Interviewer: The binder covers a surface of strands and loops, with a small helical stretch, on a cyclophilin TM1367-like domain-containing protein from Chloroflexota.

The target sequence is: MTTIRIQIDEIEIYGTLDDSDTANAVVSVFPFSSSFNTWGDEIYFPIPIELDITNGQEVVLEGDIAYWPPGNALCIFYGQTPASRDGEIRAASEVSVIGSIQGDIQVLKSVNKRATINIELS

The starting design, a 76-residue minibinder, is: NRIRHQLSEFEETVREAEEEAEYLGMSLALLRAVKRKLEELLEEARAEGDGRLARRIERAIRRFERVIRLYEELAR

How do they meet?

Designer: The binder's first helix runs past the target's P82 and A83 and reaches W39. Its second helix lies across the target's aromatic W39, Y44 and W68 and extends toward A92 and E58. Every structure and binding outcome here comes from computation, not experiment.

Interviewer: In the first trial, would F10->I + A29->G be a gain or a loss for binding?

Designer: A predicted loss. The binder's F10, in the first helix, rests against the target's P82 and A83, and its A29, in the second, against W68 and P70. Both swaps remove nonpolar surface, but the variant cannot be placed reliably, and their effects cannot be separated. The starting sequence remains the working design.

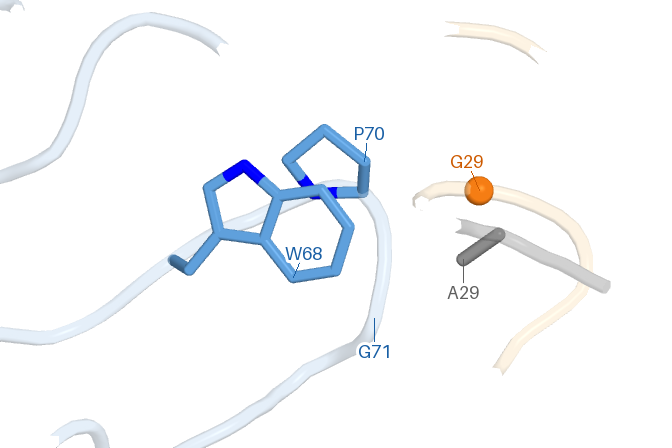
A29->G beside the target's W68, P70 and G71, with the old side chain gray, the new one orange and target residues blue. In every panel, a dashed line is a polar contact in that particular model; a bond that most other predictions lack is treated as absent in the text.

Interviewer: How does V34->I change binding?

Designer: It leaves predicted binding about as is. Either side chain touches the target's W39 from the second helix, so there seems to be room for an extra carbon. The binder's T13 and K37 lose some contacts, and the swap is not kept.

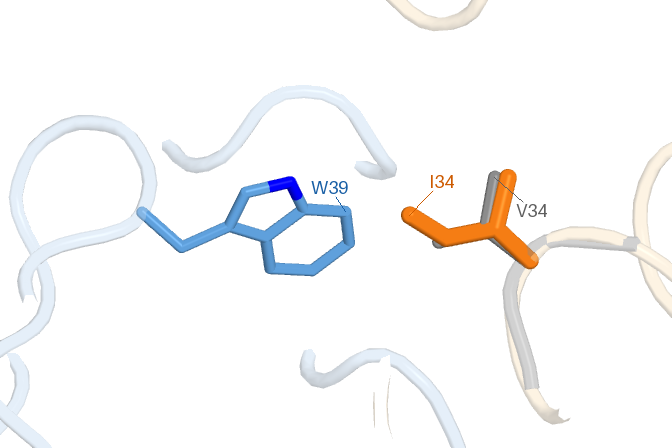
V34->I next to the target's W39.

Interviewer: What would you expect A33->G to do to binding strength?

Designer: Probably weaken it. The binder's A33 sits against the target's A92, and with glycine no dependable binding arrangement emerges. Losing the methyl group may remove a close fit, and glycine may also loosen the second helix.

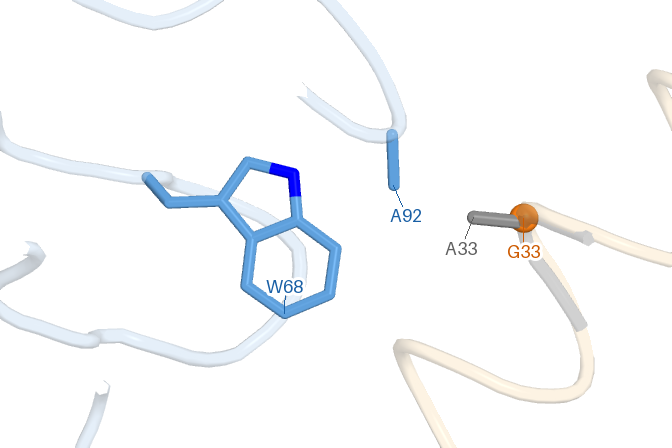
A33->G with the target's W68 and A92.

Interviewer: Where does M26->S + K37->S land relative to the working design?

Designer: Below it in the predictions. M26, in the binder's loop, only grazes the target's N37 and Y44. K37, in the second helix, forms a salt bridge with the target's E58, touches A83 and A92, and hydrogen-bonds to the A92 backbone. Serine is probably too short to do the same, but the variant's placement is uncertain and either swap could be responsible.

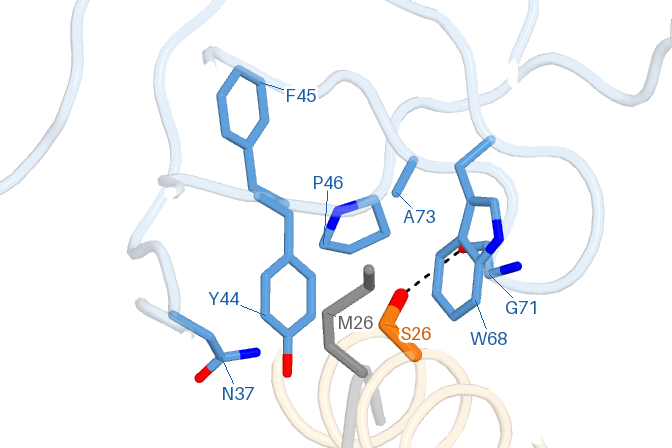
M26->S near target residues including N37, Y44, F45 and P46.

Interviewer: Does A29->I improve or worsen binding?

Designer: It is predicted to worsen it. The binder's small alanine fits against the target's W68 and P70, where a bulky, branched isoleucine may crowd the rings. That is an inference, since the variant has no trustworthy modelled position.

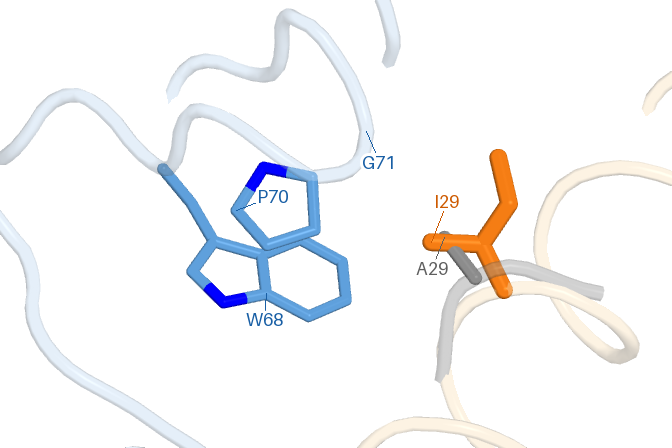
A29->I beside the target's W68, P70 and G71.

Interviewer: Would L24->G + K37->R be a gain or a loss?

Designer: A large predicted gain, and this becomes the working design. The binder's R37 keeps the salt bridge to the target's E58 and also lies against that residue. It hydrogen-bonds to the target backbone at A91 as well as A92, which suits arginine's broad, donor-rich tip. The binder's A33 shifts its contact from the target's A92 to W68. Binder position 24 makes no lasting contact before or after, though glycine may help the loop turn. Neither swap can take the credit alone.

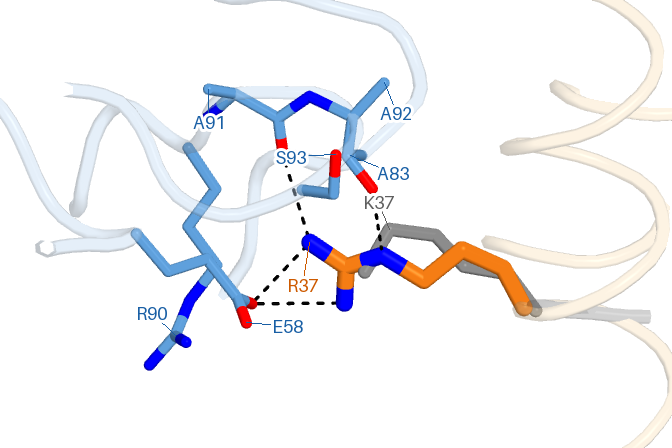
K37->R among target residues including E58, A83, A91 and A92.

Interviewer: Briefly, how does L30->E + R37->Y change binding?

Designer: It sharply erodes predicted binding. L30, in the binder's second helix, nestles among the target's W39, Y44 and W68, where glutamate would probably bury a charge. Tyrosine also cannot reproduce arginine's salt bridge to the target's E58. No reliable complex emerges to show what replaces those contacts.

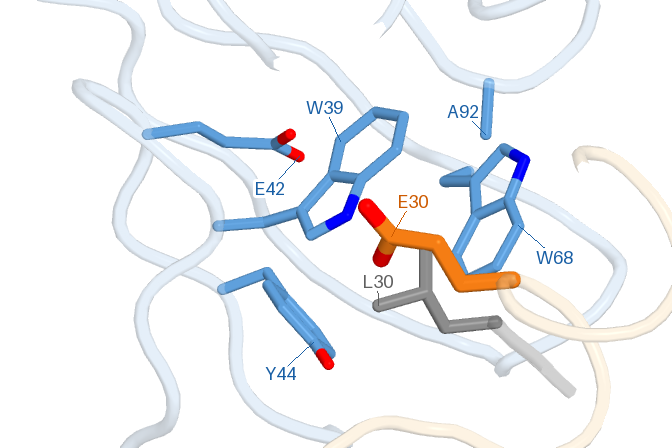
L30->E with the target's W39, E42, Y44, W68 and A92.

Interviewer: What, if anything, should E9->Q do to binding strength?

Designer: Probably nothing. Both residues lean on the target's P82 from the first helix, which suggests that this contact needs no charge. The binder's A33 loses touch with the target's W68, and the working design keeps E9.

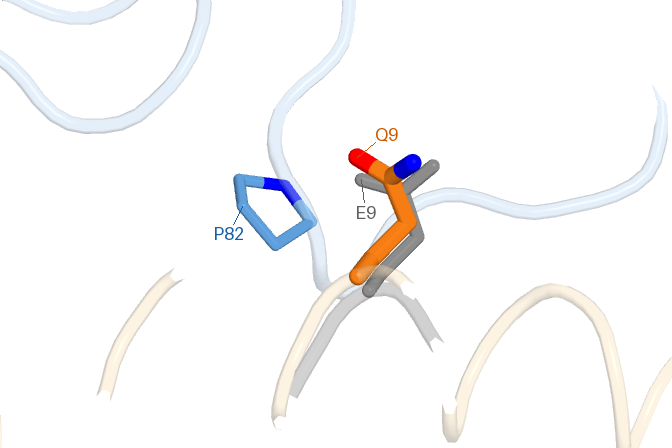
E9->Q against the target's P82.

Interviewer: Where does E9->N + F10->E land?

Designer: Below the working design, as modelled. The binder's N9 keeps contact with the target's P82 and adds a hydrogen bond to its backbone. But E10 only skims the target's W39, P82 and A83, and the binder's Q6 loses its bond to the A83 backbone. A carboxylate seems a poor substitute for a ring on this nonpolar patch, though the trial does not isolate it.

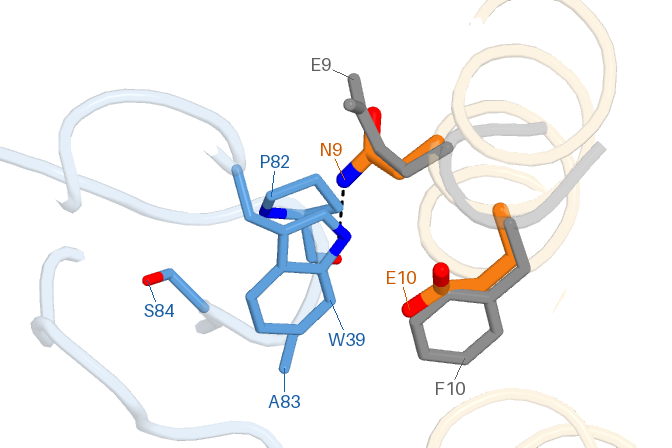
E9->N + F10->E near the target's W39, P82, A83 and S84.

Interviewer: Does R2->Y improve or worsen binding?

Designer: Neither; the prediction looks neutral. R2, early in the binder's first helix, touches the target's R85, bringing like charges together. Tyrosine keeps the contact without the repulsion, and the binder's F10 gains contact with the target's W39. That repulsion apparently costs little, and R2 stays.

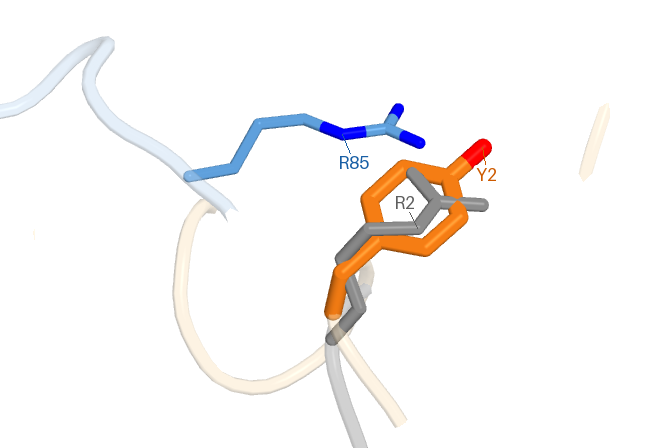
R2->Y beside the target's R85.

Interviewer: Is S27->R + L30->M a gain or a loss?

Designer: A computed loss. S27, in the binder's loop, touches the target's Y44 and hydrogen-bonds to it through its own backbone, whereas arginine merely brushes the target's N37. Methionine keeps leucine's aromatic neighbours and reaches the target's A92, while the binder's M26 picks up the target's Y44, F45 and P46. The lost hydrogen bond or methionine's flexibility may outweigh those additions.

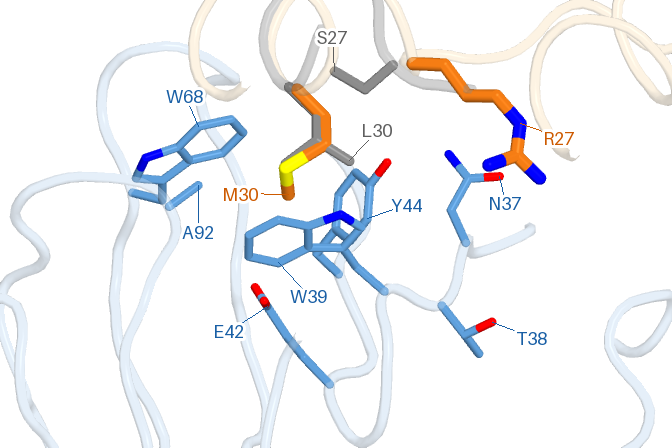
S27->R + L30->M with target residues including N37, W39, Y44 and W68.

Interviewer: How does L30->Q change binding?

Designer: It erodes predicted binding severely. Glutamine still touches the target's W39 and W68, reaches A92 and hydrogen-bonds to Y44, but the binder shifts. Its Q6 and E9 lose their hold on the target's A83 and P82, while its R2 gains a salt bridge to D86. A polar amide seems ill suited to this aromatic pocket, even with a bonding partner.

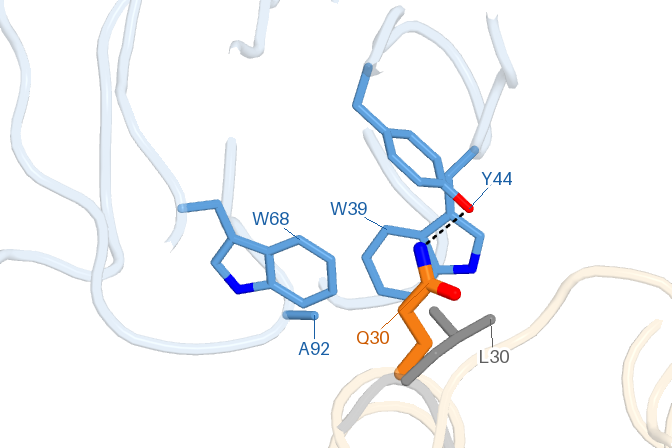
L30->Q among the target's W39, Y44, W68 and A92, with the old binder laid onto the new pose.

Interviewer: What would you expect from L30->I?

Designer: Probably much weaker binding. Isoleucine meets the same target residues as leucine, W39, Y44 and W68, so the contacts do not explain the drop. Branching closer to the backbone may fit the pocket or the helix less well.

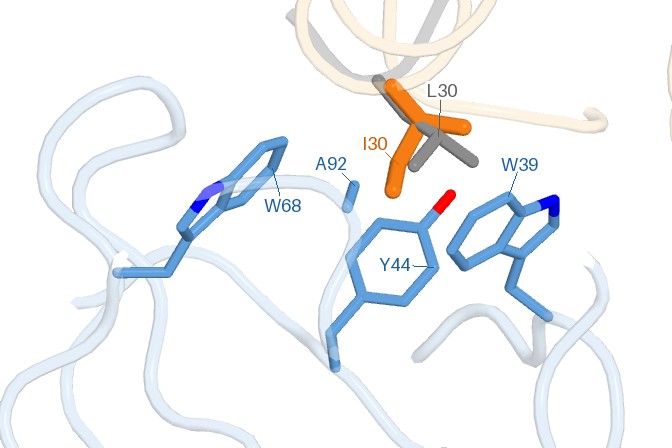
L30->I among the target's W39, Y44, W68 and A92.

Interviewer: Where does T13->P + L30->F land against the working design?

Designer: Far below it, by prediction. The binder's T13 hydrogen-bonds to the target's W39, while proline hardly reaches that ring and may distort the first helix. Phenylalanine retains leucine's aromatic contacts, but the binder's S27 and Q6 lose their bonds to the target's Y44 and A83. Either swap, or both, could be at fault.

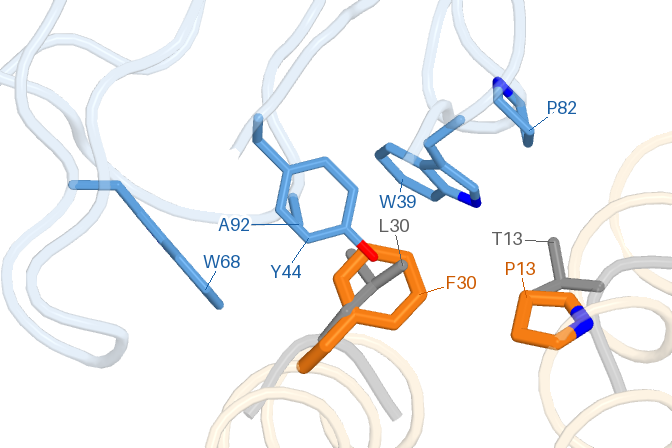
T13->P + L30->F with the target's W39, Y44, W68, P82 and A92.

Interviewer: Can you tell whether A29->V improves or worsens binding?

Designer: It worsens modelled binding. Valine keeps alanine's contacts with the target's W68 and P70 and adds G71. Since isoleucine also fares worse, this position seems to prefer a small residue that favors a helix.

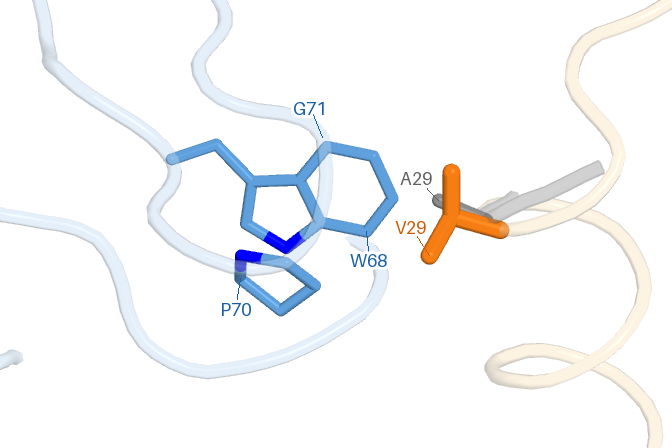
A29->V beside the target's W68, P70 and G71.

Interviewer: Would R37->Q be a gain or a loss?

Designer: Neither one, in the prediction. Glutamine gives up the salt bridge to the target's E58 and the bond to A91, but still hydrogen-bonds to the A92 backbone. The salt bridge therefore looks dispensable here, though a new contact between the binder's F10 and the target's W39 may compensate. The working design keeps R37.

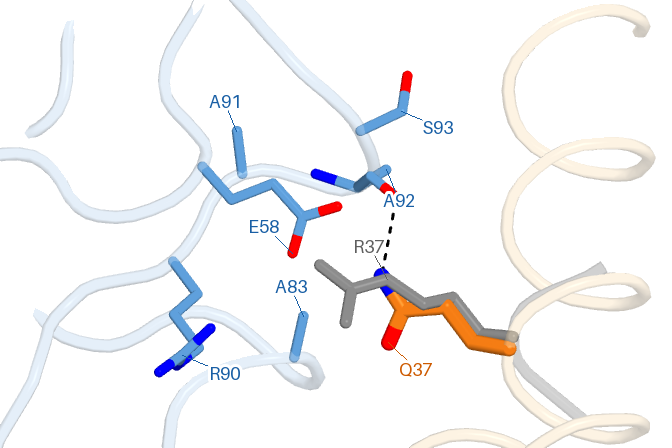
R37->Q among target residues including E58, A91 and A92.

Interviewer: What does L30->Y do to binding?

Designer: It greatly erodes computed binding. Tyrosine stays among the target's W39, Y44 and W68, touches A92 and hydrogen-bonds to E42. Despite new polar contacts elsewhere, the binder's F10 comes away from the target's P82 and A83, and its S27 no longer rests on Y44. The larger ring may keep the rest of the interface from settling.

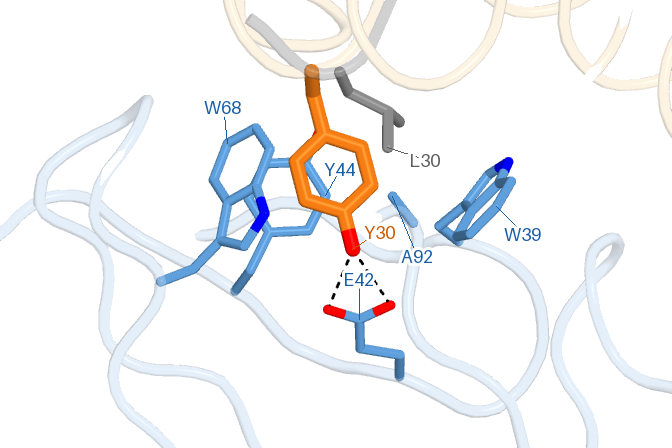
L30->Y with the target's W39, E42, Y44, W68 and A92.

Interviewer: What do you expect F10->I alone to do?

Designer: Probably weaken binding a great deal. Phenylalanine covers the target's P82 and A83, whereas isoleucine only grazes P82, and the binder's T13 loses its hydrogen bond to the target's W39. The ring's reach and flat face appear to help seat the first helix.

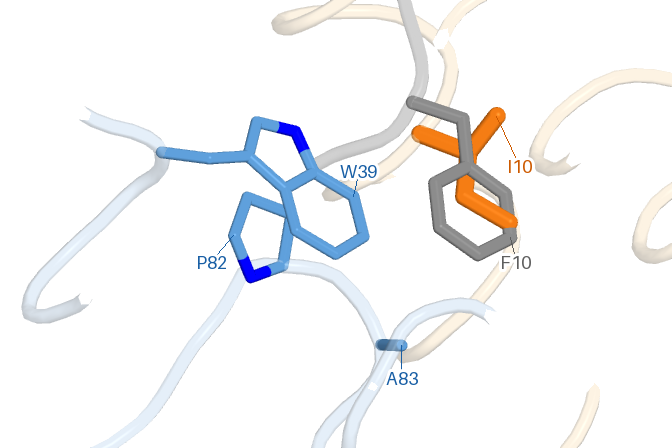
F10->I near the target's W39, P82 and A83.

Interviewer: Where does M26->Y land relative to the working design?

Designer: Above it in predicted binding, and the swap is kept. Methionine makes only glancing contact with the target's N37, W39 and Y44, while tyrosine settles against W39. The backbones of the binder's G24 and G25 now hydrogen-bond to the target's N37, and the binder's R37 touches A83, although its S27 no longer leans on Y44. The aromatic contact may steady the loop against the target.

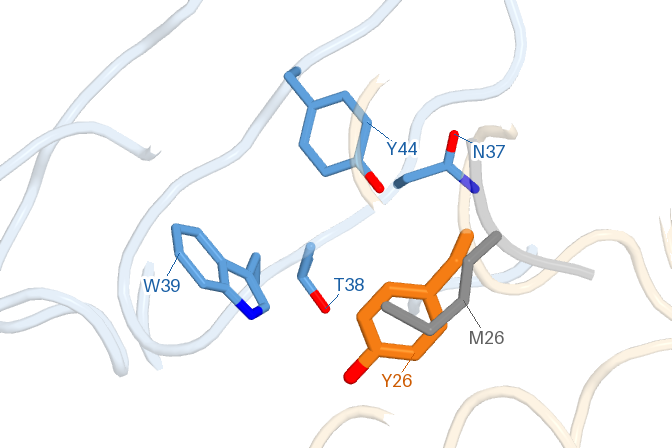
M26->Y beside the target's N37, T38, W39 and Y44.

Interviewer: Which design comes out best overall?

Designer: The one carrying L24->G + M26->Y + K37->R. It is predicted to bind far better than the start, and its interface is modelled with confidence.

Its sequence is: NRIRHQLSEFEETVREAEEEAEYGGYSLALLRAVKRRLEELLEEARAEGDGRLARRIERAIRRFERVIRLYEELAR

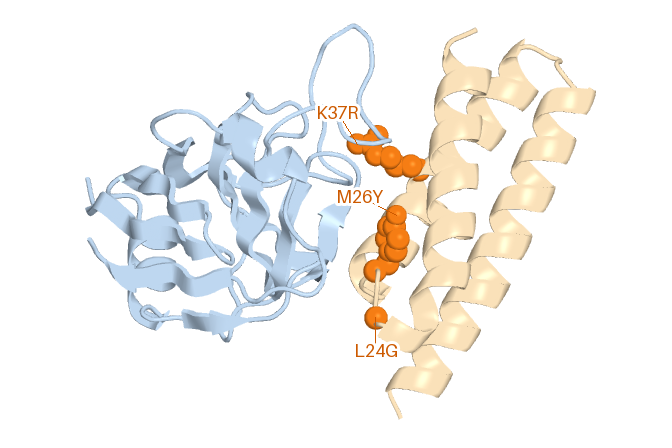
The whole final complex, with the target pale blue, the binder pale orange and the side chains that differ from the start as orange spheres.

Interviewer: So what does this target want from a binder?

Designer: The predictions favor a closely fitted nonpolar core, with leucine at binder position 30 among the target's W39, Y44 and W68, and phenylalanine at 10 over its P82 and A83. Alanine suits binder positions 29 and 33, where the second helix lies close to the target.

Around that core, they favor tyrosine at 26 against the target's W39, and a long hydrogen-bond donor at 37, arginine or glutamine, reaching the target's A92 backbone. Glycine at 24 belongs to the best design, though its own contribution is never isolated. Binder positions 2, 9 and 34 tolerate the swaps tried without benefit.

The predictions argue against polar, aromatic or differently branched replacements for the binder's L30, branched residues at 29, glycine at 33 and loss of the ring at 10. An added contact or hydrogen bond seems to be worth little here if it disturbs the fit of the core.